Nanobody variants against an alphaproteobacterial acylphosphatase

The target is acylphosphatase from Alphaproteobacteria: MADQQVRLLITGRVQGVWYRGWTVETATKLGLKGWVRNLMSGQVEAVAQGDESSIDALIKACHDGPQLASVESIDVTEDNSPLDDVDDFRQIK

The starting nanobody, numbered sequentially along its chain, is: EVQLVESGGGVVQPGRSLRLSCAASGFTISRYWMHWVRQAPGKGLEWIGNIFRSGIIIYNPSLKSLVTISRDDSTNTLYLQMNSLRAEDTAIYYCARNSPGHSKAGGNLYYIDSWGKGTLVTVSS

Co-folded model of the target and the binder:
Amino acid sequence: MADQQVRLLITGRVQGVWYRGWTVETATKLGLKGWVRNLMSGQVEAVAQGDESSIDALIKACHDGPQLASVESIDVTEDNSPLDDVDDFRQIK
Amino acid sequence: EVQLVESGGGVVQPGRSLRLSCAASGFTISRYWMHWVRQAPGKGLEWIGNIFRSGIIIYNPSLKSLVTISRDDSTNTLYLQMNSLRAEDTAIYYCARNSPGHSKAGGNLYYIDSWGKGTLVTVSS
Repeated sequence: MADQQVRLLITGRVQGVWYRGWTVETATKLGLKGWVRNLMSGQVEAVAQGDESSIDALIKACHDGPQLASVESIDVTEDNSPLDDVDDFRQIK
Repeated sequence: EVQLVESGGGVVQPGRSLRLSCAASGFTISRYWMHWVRQAPGKGLEWIGNIFRSGIIIYNPSLKSLVTISRDDSTNTLYLQMNSLRAEDTAIYYCARNSPGHSKAGGNLYYIDSWGKGTLVTVSS
């Protein structure tokens, strides 16, 4: 059973509403590794690695988001970027 | 050959419930993200919800209180339970398979690679 790794591209009113911090907290509770960042486009981008059920739970939670967020869509793609030295979920620049 | 066959549609009175089925063949339903979508007469497609491979479900928020999606892996069948039906729920209901490796949660249908023919639900007094 290999862990999965996905890239999330989150579109909507998702910056300036504590989305990244909320995502770190949520992904950490789910036991996922990876990161989240704001893009200049106004989107939020995340990479999450872990068990398939936990990744699906993260996607569902991200669809709701924190109280002030308004998510329009989440693109989910299979991801191959290296995470070799990461053992937690964190914000990055 | 990938096929999706919806059934269970028909004419129902307002306030009644109805369960639609989608029998899948040519692939294992639990290995794909699956969607329910409907199209009312003269309207565009309206996404109802999707089920992930893990069995976790996301619903269109405007329909969440009215519908339940489930999947039976042993019969390779997807279900849509609809309650308290109203005339505005009259539509052709489709099940749809998401292409592997790329998806869009939250009602965007860009990555659907297979559609059923649909089943008509008419809610009429």

Every structure and outcome here comes from a computational prediction, and none from a laboratory measurement.

Round 1 makes the edit A105V in the binder's CDR3, and predicted affinity increases. Alanine offers only a backbone hydrogen bond to target I74. Valine keeps that bond and adds packing against target H63, so a larger nonpolar side chain seems to suit this spot between helix and strand. Elsewhere, binder P61 gains contact with target H63, while binder W33 loses its contact with target I59. This variant becomes the reference, the best design so far and the basis for the next edit.

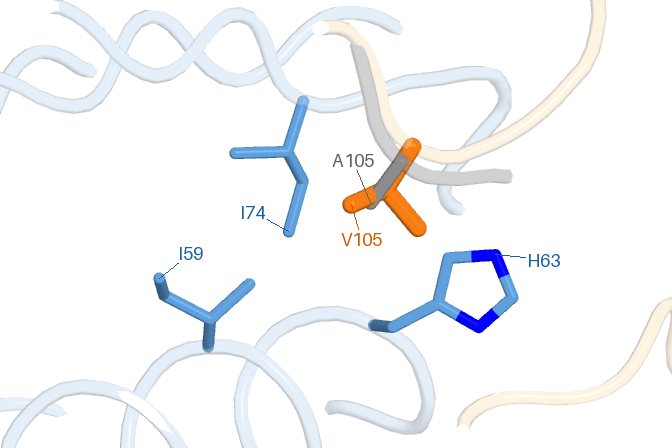
A105V near target I59, H63 and I74, with the old side chain in gray, the new one in orange and target residues in blue. Only one of the repeated predictions is pictured each time, with dashes for its possible hydrogen bonds; only those that persist from model to model count as bonds in the text.

Round 2 tries K104S in CDR3, which is expected to reduce affinity sharply. The lysine lies against target S73 and D75 and forms a salt bridge with the aspartate. Serine has neither the reach nor the charge to do this. The variant cannot be placed on the target with confidence, so its own contacts are unknown.

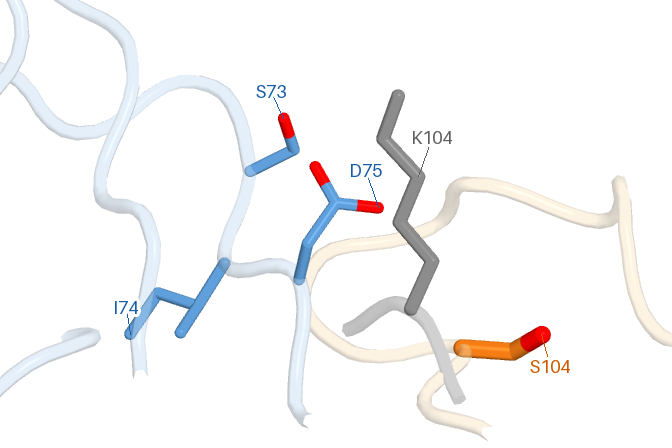
K104S laid onto the reference pose, beside target S73, I74 and D75.

In round 3, R53Y in CDR2 makes predicted binding much weaker. Both side chains rest against target E52, but only arginine forms a salt bridge with it. Losing that charge pair is the likely cost, and renewed contact between binder W33 and target I59 does not make up for it.

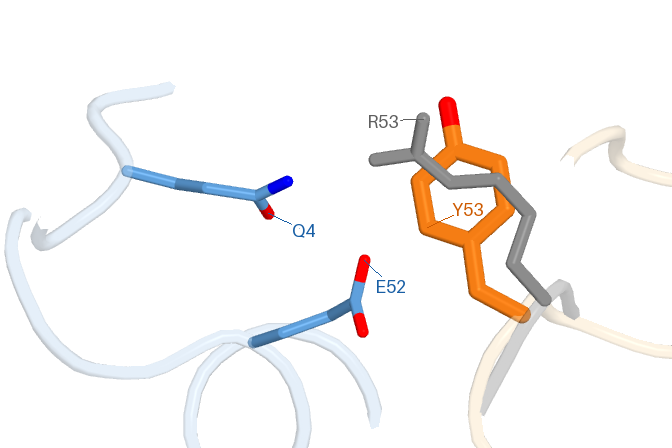
R53Y with target Q4 and E52.

Round 4 brings I56W to CDR2, and the variant ranks worse. Tryptophan meets the same helical residues as isoleucine, target D56, A57 and K60. Binder W33 even regains target I59, and binder S54 adds a backbone hydrogen bond with target D56. These contacts do not explain the drop, though the bulky ring may fit the helix less well.

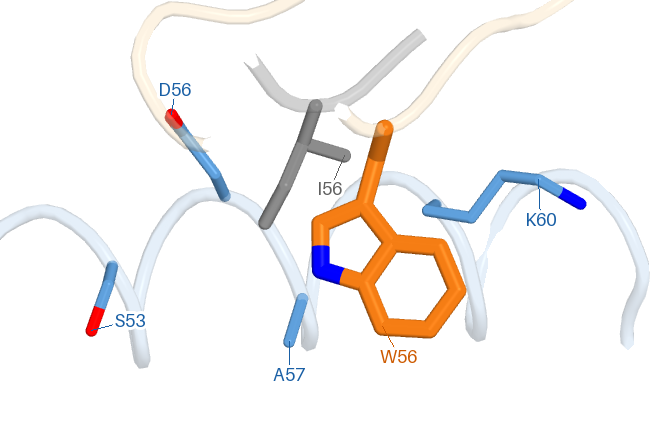
I56W alongside target S53, D56, A57 and K60.

Round 5 tests Y59T in CDR2, which is predicted to improve binding. Tyrosine and threonine both only graze target H63, so the contacts offer no clear reason to prefer the smaller residue at this fringe position. The edit is kept, and the reference now carries A105V+Y59T.

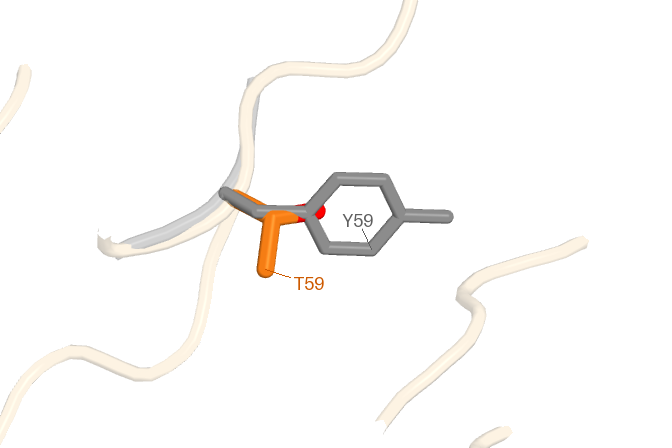
Y59T, with no target residue near enough to be drawn.

With F52H in round 6, predicted affinity decreases steeply. In the reference, this CDR2 phenylalanine presses against target D56 and I59, whereas the histidine variant has no reliably predicted binding position. A smaller, more polar ring is probably a poor partner for the nonpolar side chain of target I59.

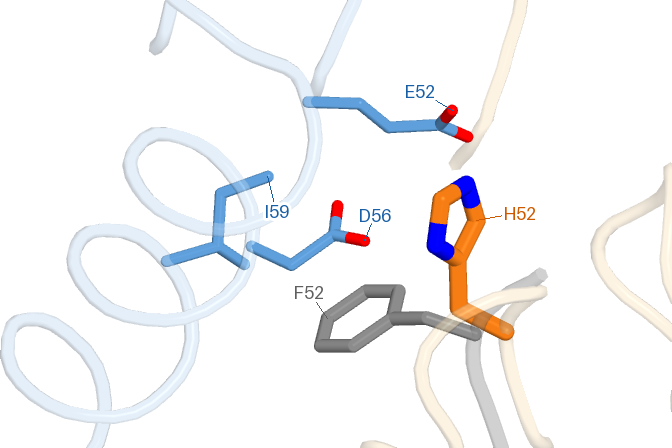
F52H near target E52, D56 and I59.

Round 7 makes I56E, which is predicted to impair binding. Glutamate forms a salt bridge with target K60 and still touches target D56, but gives up isoleucine's packing against A57 and K60. Binder R53 gains a hydrogen bond to target Q4, and binder S54 gains packing against target D56. The lost nonpolar contact, along with a negative charge placed beside an aspartate, plausibly outweighs these additions.

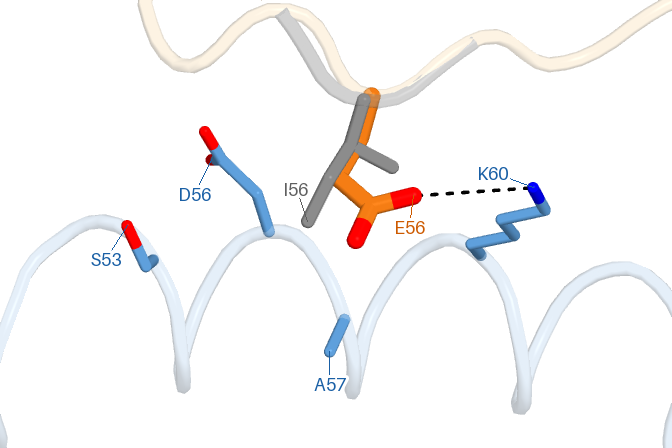
I56E with target S53, D56, A57 and K60.

Round 8 puts G106S into CDR3, and predicted binding is weaker. Glycine merely brushes target E72 and S73, while serine hydrogen-bonds to the E72 backbone and sits against S73. The added contacts do not account for the result. One possibility is that the loop needs a backbone shape that glycine adopts more easily.

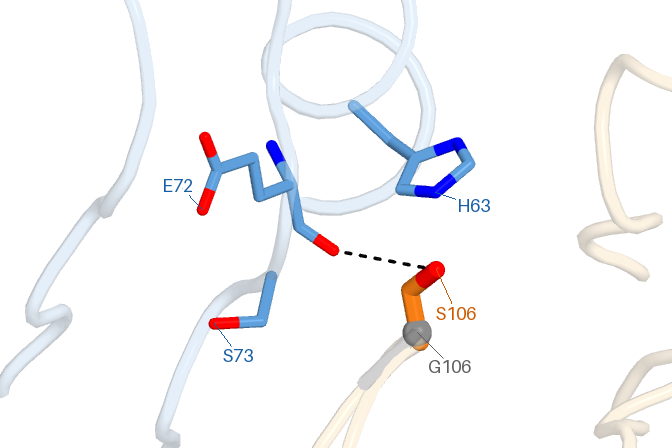
G106S beside target H63, E72 and S73.

The edit in round 9 is F52K, and it ranks far worse. The ring that covers target D56 and I59 gives way to a flexible, charged chain, and the prediction yields no dependable arrangement of the complex. Lysine could in principle pair with target D56, but a nearby opposite charge appears to be no substitute for nonpolar packing here.

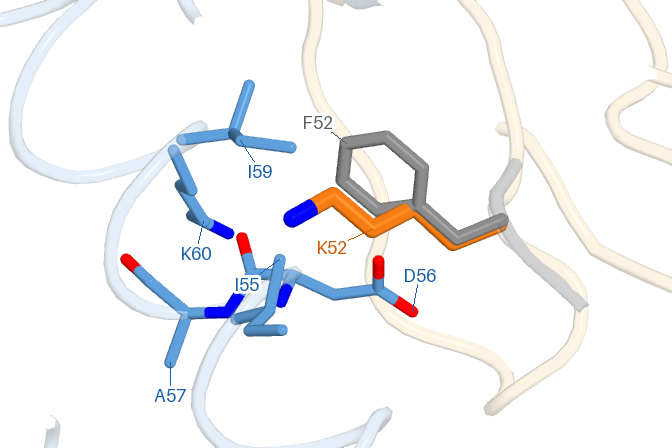
F52K laid onto the reference pose, with target I55, D56, A57, I59 and K60.

Round 10 tries V105L, and predicted affinity is essentially unchanged. Leucine keeps the backbone hydrogen bond with target I74 but lacks valine's contact with target H63. That particular contact therefore looks dispensable, and valine's advantage over alanine may owe more to nonpolar bulk in general. The reference keeps valine.

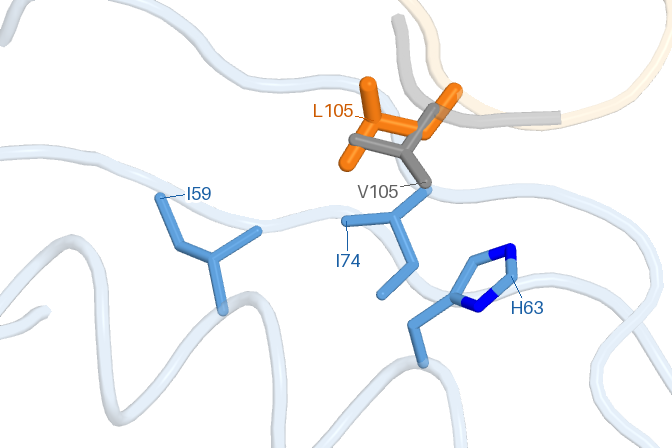
V105L near target I59, H63 and I74.

Round 11 makes S103G in CDR3, which is expected to enhance affinity greatly. Serine and glycine form the same backbone-to-backbone hydrogen bond with target V76, so no new contact explains the gain. Removing the side chain may let the loop lie along the target strand with less strain. The reference becomes A105V+Y59T+S103G.

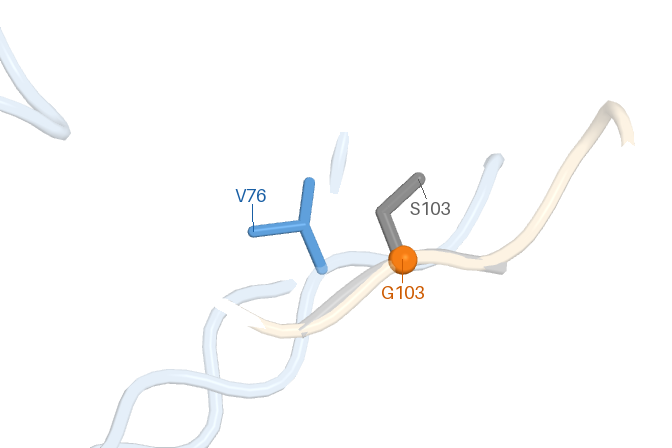
S103G next to target V76.

In round 12 the edit is K104A, and predicted affinity decreases. Alanine only skims target I74 and D75, losing both the salt bridge to D75 and the packing against S73 and D75. Binder N108 picks up a hydrogen bond to target D75, which may soften the loss. Together with K104S, this suggests that lysine's length and charge matter, although the two edits start from different references and their penalties are not directly comparable.

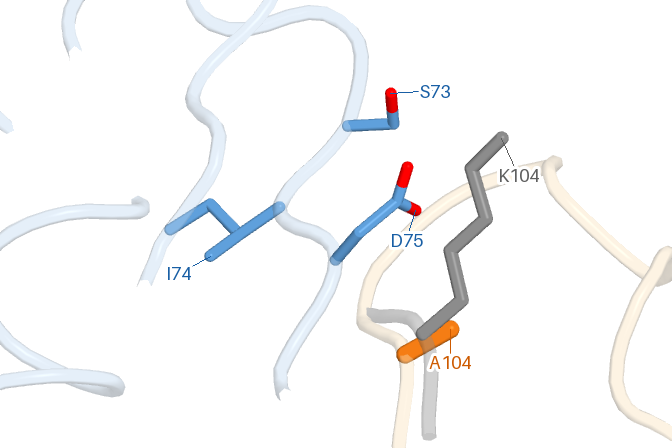
K104A with target S73, I74 and D75.

Round 13 tests V105Q, which is predicted to impair binding severely. The backbone bond to target I74 survives, but contact with target H63 goes. Nearby, binder H102 no longer packs against target T77, nor binder K104 against target S73. Since leucine loses the H63 contact without penalty, the likelier cause is a polar amide in a nonpolar spot, unsettling the neighboring loop.

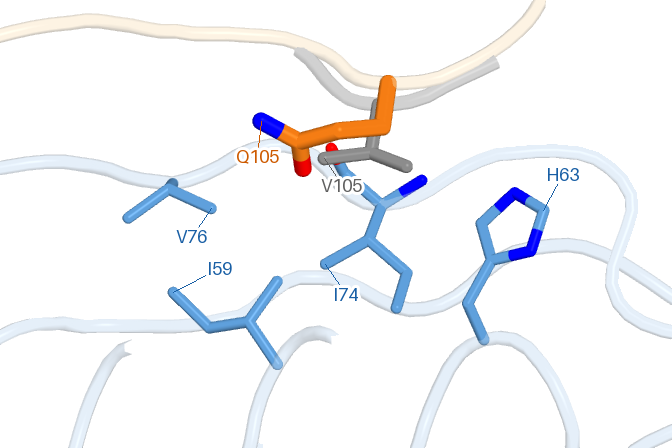
V105Q among target I59, H63, I74 and V76.

Round 14 introduces F52Y, and predicted binding is far weaker. Tyrosine contacts target D56 and I59 just as phenylalanine does, and binder R53 adds a salt bridge to target E78, so the contacts alone do not reveal the problem. The hydroxyl may be crowded or poorly solvated. This would fit the histidine and lysine results, since all three replacements add polarity.

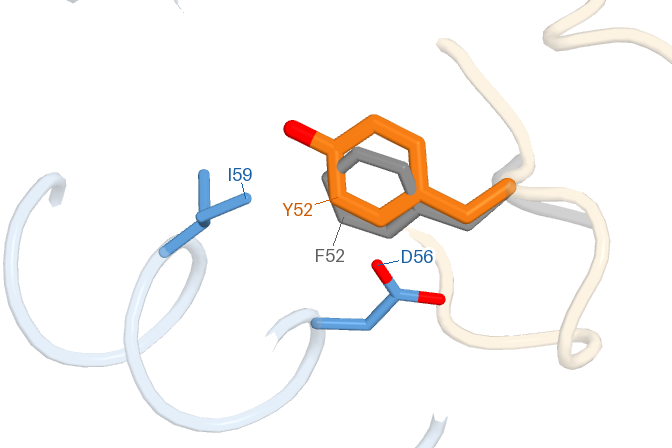
F52Y beside target D56 and I59.

Round 15 tries I56L, which is expected to reduce affinity. Leucine retains the contacts with target D56, A57 and K60, and binder V105 gains packing against target I74. With no contact lost and the same side-chain size, the difference may lie in shape. Isoleucine branches next to the backbone, which leucine, tryptophan and glutamate do not.

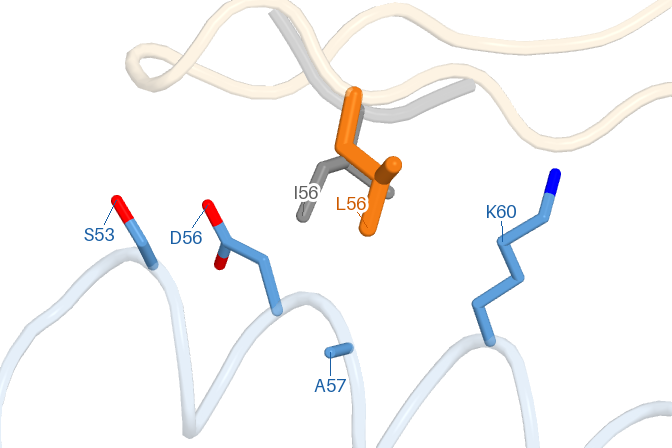
I56L alongside target S53, D56, A57 and K60.

Round 16 applies R53Y to the current reference, and the variant ranks worse. Tyrosine again touches target E52 without replacing the salt bridge. New packing of binder W33 against target I59, and of binder V105 against target I74, is not enough to compensate. The penalty is milder than in round 3, but its appearance in both backgrounds supports a role for the charge pair.

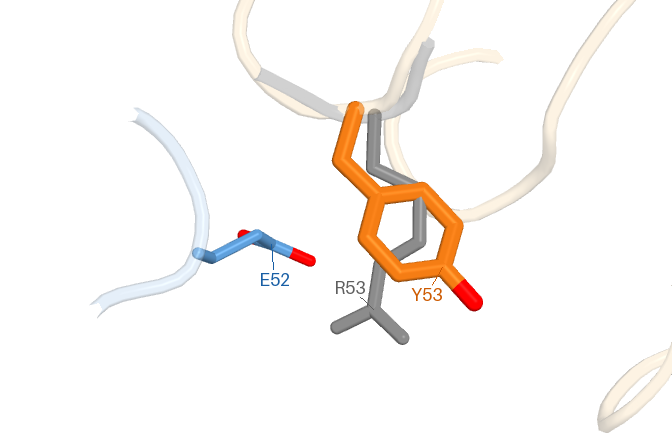
R53Y next to target E52.

The best design overall is A105V+Y59T+S103G, which ranks far better than the start in predicted binding: EVQLVESGGGVVQPGRSLRLSCAASGFTISRYWMHWVRQAPGKGLEWIGNIFRSGIIITNPSLKSLVTISRDDSTNTLYLQMNSLRAEDTAIYYCARNSPGHGKVGGNLYYIDSWGKGTLVTVSS

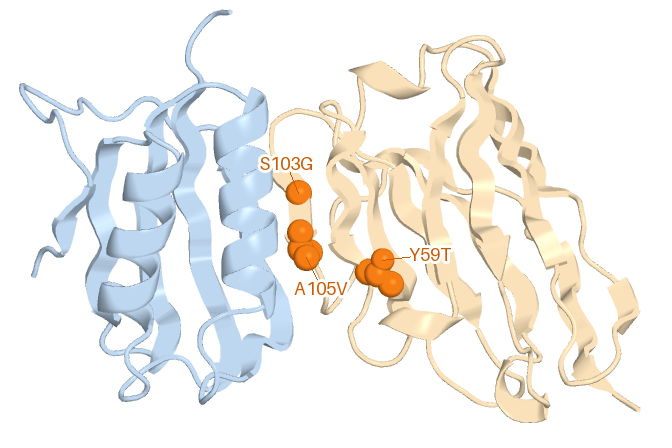
The whole final complex, with the target in pale blue, the binder in pale orange and the side chains that differ from the start as orange spheres.

The predictions favor a binder that holds a target helix with CDR2 and a target strand with CDR3, an interface modelled with confidence in the best design. On the helix, they favor phenylalanine at binder position 52 against target D56 and I59, isoleucine at binder position 56 against target D56, A57 and K60, and arginine at binder position 53 to pair with target E52. Binder S54, I57 and I58 add further helix contacts, and framework residues W47 and P61 meet target H63, though none of these is varied here.

Along the strand, binder positions 101, 103 and 105 make backbone hydrogen bonds to target E78, V76 and I74, respectively. Here the predictions favor glycine at binder positions 103 and 106, lysine at 104 to reach target D75, and a nonpolar valine or leucine at 105. At the edge of the site, threonine is preferred to tyrosine at binder position 59.

The predictions disfavor polar side chains at binder positions 52 and 105, the loss of either salt bridge, and even a conservative replacement of binder I56. Extra contacts alone are a poor guide on this target, since several variants gain a hydrogen bond or salt bridge and still have weaker predicted binding.